Student: The target is the glutaredoxin-like protein DUF836 from Nitrosomonas.

Target sequence: MDRKKLIVYGRRDCHLCQEMIAALQKLQKQIEFQFEVIDIDSDPQLVNQYNERIPVLVSANDKQDEICHYYLDEAALDAYFAKIR

Starting minibinder: SLSPAERRERLRRENAGPAAEILRRAREDGSPRGVANAFDAYKREHPGELSFEAIQFLVREGREELAAQ

The predicted pose of the binder on its target:
Amino acid sequence: MDRKKLIVYGRRDCHLCQEMIAALQKLQKQIEFQFEVIDIDSDPQLVNQYNERIPVLVSANDKQDEICHYYLDEAALDAYFAKIR
Amino acid sequence: SLSPAERRERLRRENAGPAAEILRRAREDGSPRGVANAFDAYKREHPGELSFEAIQFLVREGREELAAQ
Repeated sequence: MDRKKLIVYGRRDCHLCQEMIAALQKLQKQIEFQFEVIDIDSDPQLVNQYNERIPVLVSANDKQDEICHYYLDEAALDAYFAKIR
Repeated sequence: SLSPAERRERLRRENAGPAAEILRRAREDGSPRGVANAFDAYKREHPGELSFEAIQFLVREGREELAAQ
């Protein structure tokens, strides 16, 4: 069961992406959740949608609501987790 | 061929105007999202003007400048 699962849209050779991933990994030591990283260069539609906004943190549900972009917003993430229980 | 430090200084010089504007707006915003909000507003006003490398630099520099205070 993937109750608290997130997606990071990013790209290789992207320092903001690496920083957001590191921040999420650090936060995982305190809060139980999972995330996966998707390289936008794997899909032209993702490039069109996210190219100037990466890294983007979204929910892993069908709507993929944006939680934050460029860098981790812990308050926004906490609000998201509170909403989905 | 430029060293990493020389390239960062070149980016700083080339993007001094946008950097100053983003930092000014981020300070007025005052929230943890200030840099992101400032940058999104800047992009709406200046579409297509910034390369991917410039975007990465400007967001990072804005956050580092605010953190130094």

Tutor: Every structure here is computed, and every effect comes from comparing predicted interfaces rather than from measurement.

Student: Is the binder mutant with D40W and Q56W a downgrade from the starting design, our baseline?

Tutor: Yes, a large predicted downgrade. In helix 2, D40 hydrogen-bonds to target H69. In helix 3, Q56 rests against target L16 and bonds to its backbone. The mutant has no reliable pose. Tryptophan may be too bulky for these polar contacts, but either substitution could be responsible.

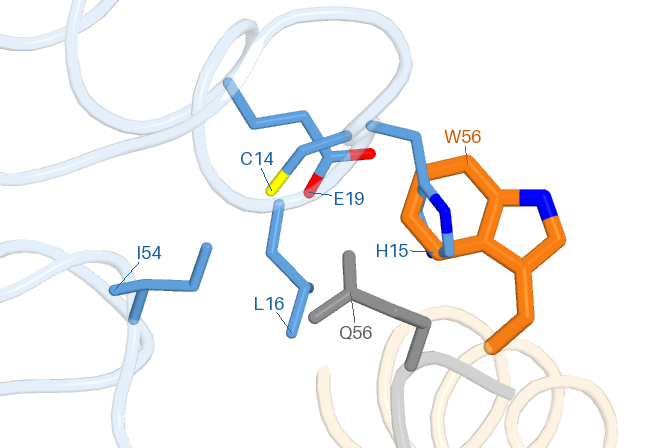
Q56W overlaid on the baseline pose near target H15, L16 and I54, with the old side chain gray, the new one orange and target residues blue. Each close-up shows one of several predicted models, with close polar atoms joined by dashes; the description keeps to bonds found in a majority of the models.

Student: Suppose I say R33K with R60Q would impair recognition of the target. True?

Tutor: True, recognition is predicted to suffer. Binder loop residue R33 forms a salt bridge with target D73 and hydrogen-bonds to the backbone of H69 and Y71. Lysine only leans against D73, perhaps because it lacks arginine's broad, branched hydrogen-bonding tip. In helix 3, R60Q trades a salt bridge with target E19 for hydrogen bonds to H15 and E19, so the blame may be shared.

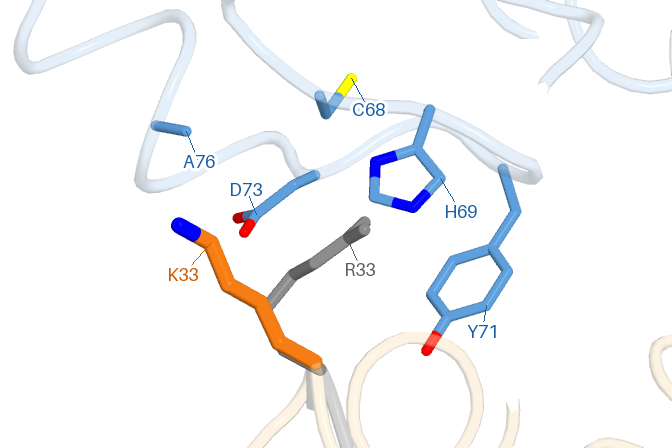
R33K beside target H69, Y71 and D73.

Student: How do R33L and R60T together affect the thermodynamic favourability of binding?

Tutor: It goes down sharply in the prediction, and no dependable pose emerges. Leucine cannot make R33's polar contacts, and threonine is too short and uncharged to replace R60's salt bridge. Again, the two effects cannot be separated.

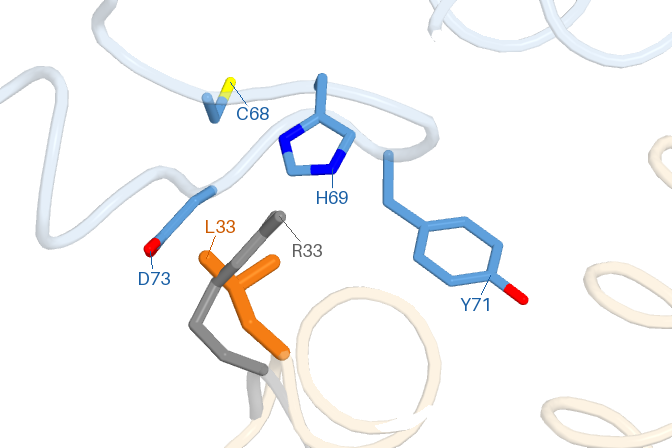
R33L with target C68, H69, Y71 and D73.

Student: Is the F52Q mutant predicted to bind more strongly?

Tutor: No, it appears comparable, so the baseline stays. Binder F52, in helix 3, lies against target R11, C14 and I54. Glutamine instead hydrogen-bonds to R11 and N51, while binder R60 loses its bridge to E19. The aromatic ring seems dispensable.

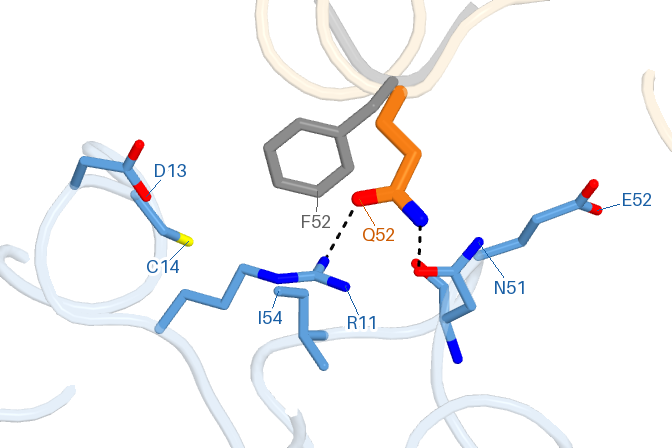
F52Q among target R11, C14, N51 and I54.

Student: If we swap in P32I and A36Q, does the binder hold on any differently?

Tutor: Yes, it is predicted to lose hold. Binder P32 in the loop and A36 in helix 2 both make backbone hydrogen bonds to target Y71, and A36 nestles against that tyrosine. The mutant's placement is uncertain. Losing proline's rigidity or crowding the alanine site could each disturb the fit.

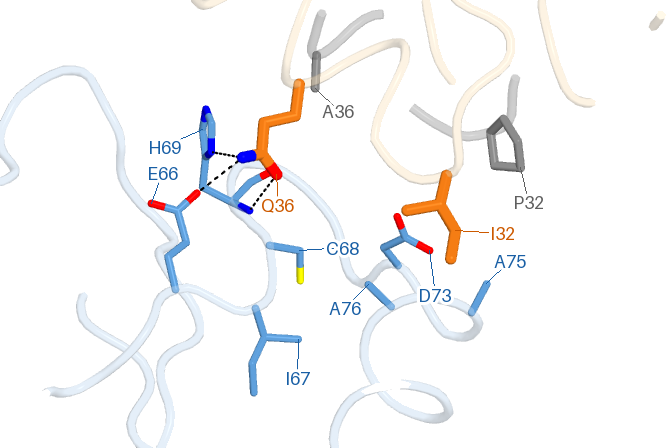
A36Q and P32I with target C68, H69 and D73.

Student: Is it correct that F52A outperforms the baseline?

Tutor: Correct, it is predicted to outperform it and becomes the baseline. Alanine gives up the ring's packing and only grazes target N51, while the salt bridge to target E19 passes from binder R60 to R63. These contacts don't readily explain the gain, though a small residue may let helix 3 settle more comfortably.

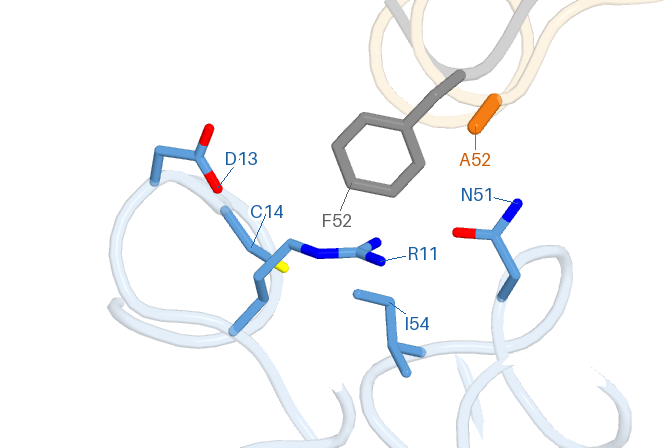
F52A near target R11, C14 and N51.

Student: Should K43Y with Q56V be considered a downgrade?

Tutor: Yes, a severe one by prediction, with no trustworthy pose. Binder K43, in helix 2, pairs with the charge of target E52 and bonds to its backbone. Binder Q56 now bonds to the backbone of both L16 and I54. Tyrosine removes the charge and valine removes the amide, and either loss might be enough.

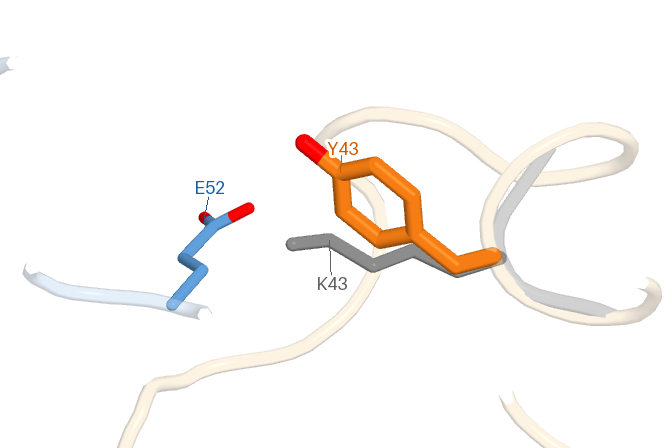
K43Y overlaid on the baseline pose beside target E52.

Student: Would it be true to say A36Q with I55M impairs recognition?

Tutor: True, predicted recognition is badly impaired, and the binder finds no convincing placement. A36 sits close against target Y71, while I55 in helix 3 packs against target E52 and Y70. Glutamine may crowd the first site, and flexible methionine may fill the second less snugly. Neither is tested alone.

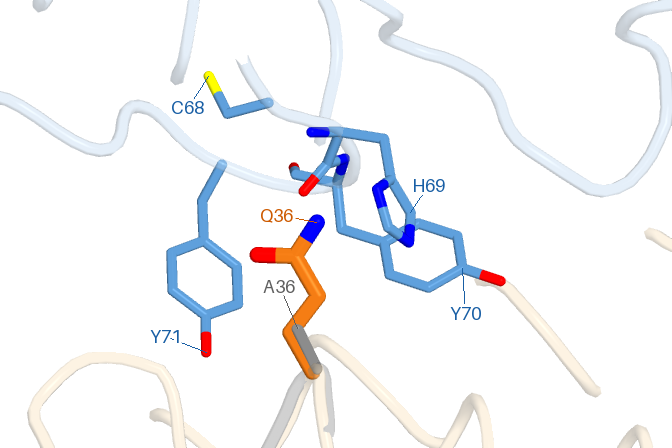
A36Q overlaid on the baseline pose near target H69, Y70 and Y71.

Student: What does Q56M do to the favourability of binding?

Tutor: It is computed to fall steeply. Methionine keeps contact with target L16 and adds C14, but cannot make glutamine's hydrogen bonds to the L16 and I54 backbone. The E19 bridge also returns from binder R63 to R60. This lone substitution suggests that hydrophobic contact cannot replace the amide, which fits the tryptophan and valine mutants too.

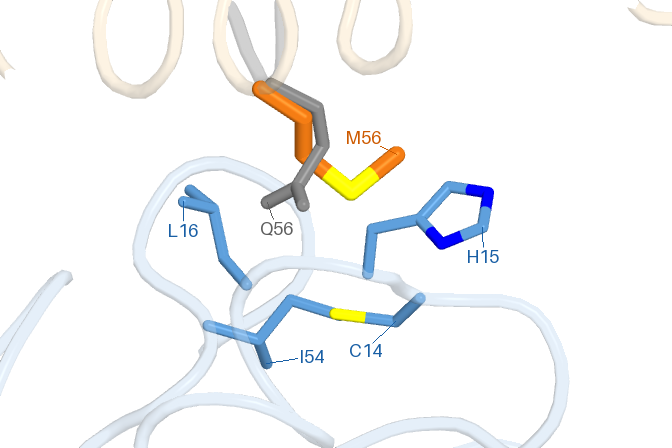
Q56M beside target C14, L16 and I54.

Student: Is A54S predicted to bind the target more strongly?

Tutor: No, it looks comparable and is not kept. At this spot in binder helix 3, neither alanine nor serine makes lasting contact with the target, which probably explains the indifference.

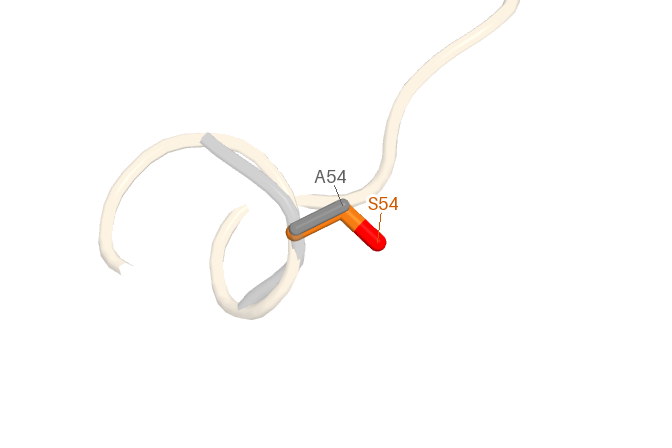
A54S, with no target residue close enough to draw.

Student: If we swap in V59Y, does the grip change?

Tutor: Yes, the predicted grip is far weaker. Binder V59, in helix 3, tucks among target L16, Y70 and Y71. With tyrosine there is no reliable pose, probably because a space suited to a compact hydrophobic group cannot take a ring.

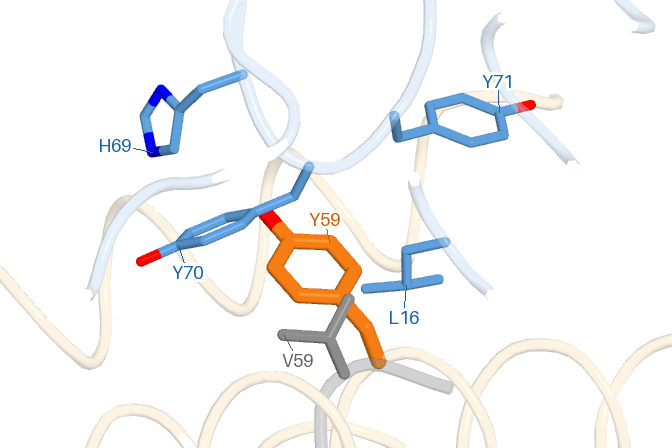
V59Y with target L16, Y70 and Y71.

Student: Am I correct that D40Y outperforms the baseline?

Tutor: Incorrect, it is predicted to underperform by a wide margin. The short binder aspartate hydrogen-bonds to target H69, whereas tyrosine leaves the pose unresolved. As with tryptophan earlier, a large aromatic group may simply not fit.

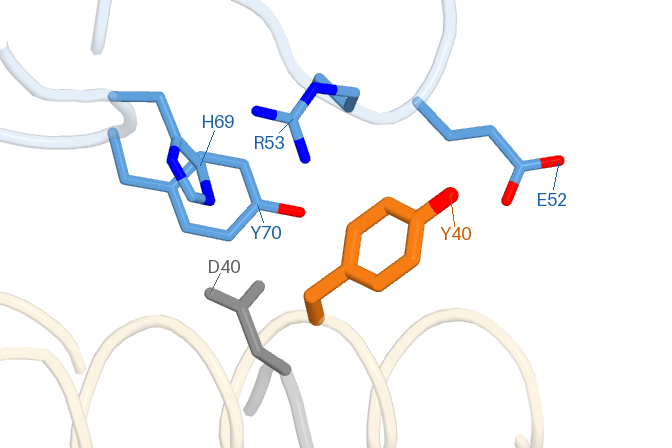
D40Y with target E52, R53, H69 and Y70.

Student: Is G34A with G62L a downgrade?

Tutor: No, it is a large predicted upgrade, and both substitutions join the baseline. Binder position 34, in helix 2, only brushes target Y71 before and after, and position 62, in helix 3, stays clear of the target. Binder K43 gains a hydrogen bond to Y70, while P32's bond to Y71 and R63's bridge to E19 disappear. That hardly accounts for the gain. Replacing flexible glycines may steady the helices, though neither substitution can be credited alone.

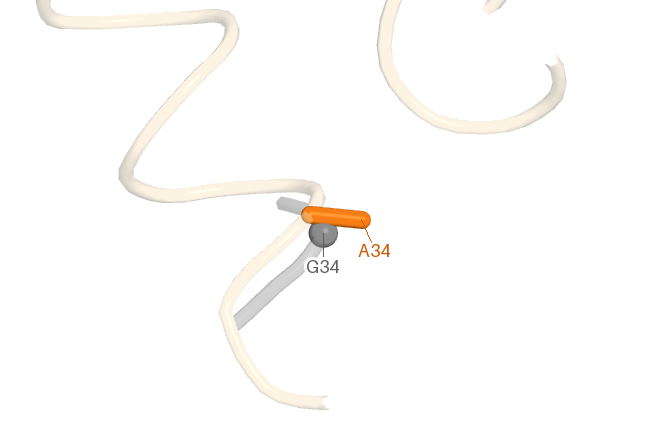
G34A, with no target residue near enough to show.

Student: True or false: A36R would impair recognition?

Tutor: True, it is predicted to be heavily impaired. Where alanine sits against target Y71, arginine bonds to the H69 and Y71 backbone and forms a salt bridge with D73. But binder R33 loses its own bonds to that backbone, and binder K43 ends up near the like charge of target R53. The new arginine seems to displace an existing anchor.

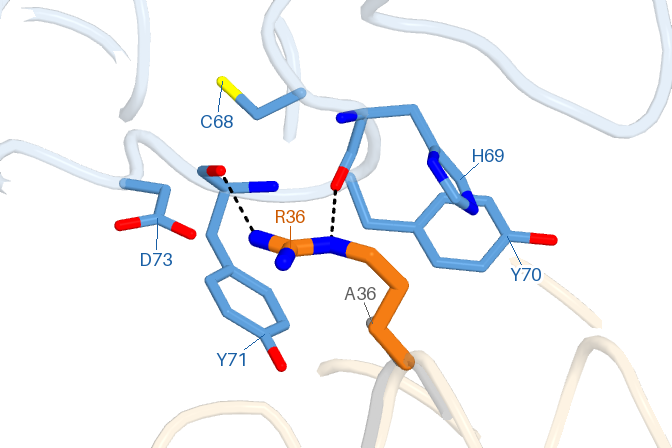
A36R beside target H69, Y71 and D73.

Student: How is the favourability of binding affected by F39V?

Tutor: It goes up in the prediction, so V39 is carried forward. Both side chains pack against target Y70 from helix 2. With valine, binder A36 also reaches Y70, D40 hydrogen-bonds to it, and P32 regains its bond to Y71. The smaller residue plausibly lets its neighbours draw closer.

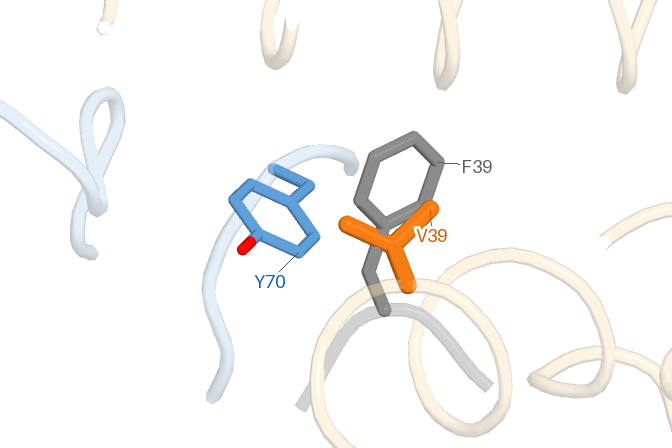
F39V against target Y70.

Student: Is the mutant with A36E and R60M predicted to bind more strongly?

Tutor: No, it appears to bind more weakly. Glutamate keeps A36's contact with target Y70 but loses Y71, as does binder P32, and binder K43 again approaches target R53. Methionine touches target H15 and L16 but drops the hydrogen bond R60 now makes to H15. Either could matter, although crowding at position 36 fits the glutamine and arginine mutants.

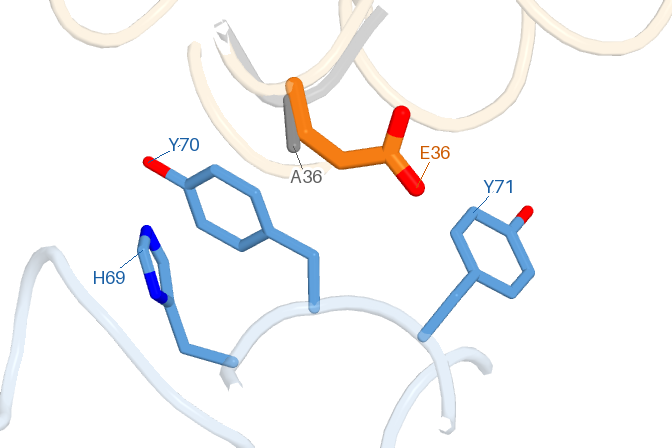
A36E near target H69, Y70 and Y71.

Student: Which design comes out best overall?

Tutor: The one carrying F52A, G34A, G62L and F39V. It has a confidently modelled interface and is predicted to bind far better than the start.

Final sequence: SLSPAERRERLRRENAGPAAEILRRAREDGSPRAVANAVDAYKREHPGELSAEAIQFLVRELREELAAQ

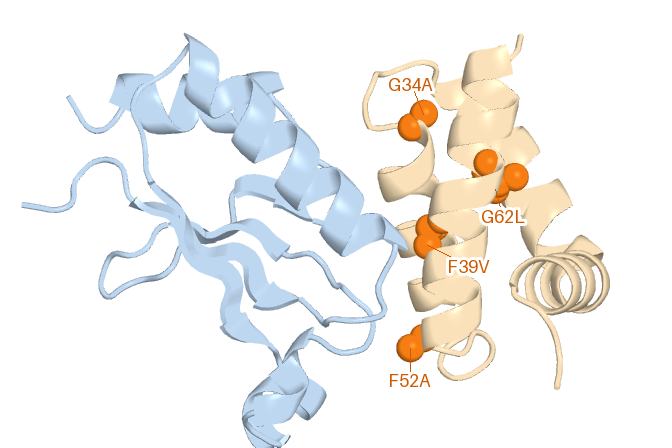
The final complex, with the target pale blue, the binder pale orange and the side chains that differ from the start as orange spheres.

Student: So what does this target want from a binder?

Tutor: The predictions favor a close fit around target Y70, Y71 and L16, made by compact hydrophobic side chains: binder A36, V39, I55 and V59. Polar anchors surround that patch. Binder Q56 offers an amide to the backbone of target I54, D40 offers a short carboxylate to H69 and Y70, K43 reaches E52 and Y70, and R33 engages D73 and the nearby backbone. The case for keeping P32, R33, K43 and I55 rests on paired substitutions, so it is less certain.

The predictions also favor alanine at binder position 52 and replacing the glycines at 34 and 62 together, while a salt bridge to target E19 appears optional. They argue against enlarging A36, placing aromatic rings at 40 or 59, and trading Q56 for a hydrophobic residue.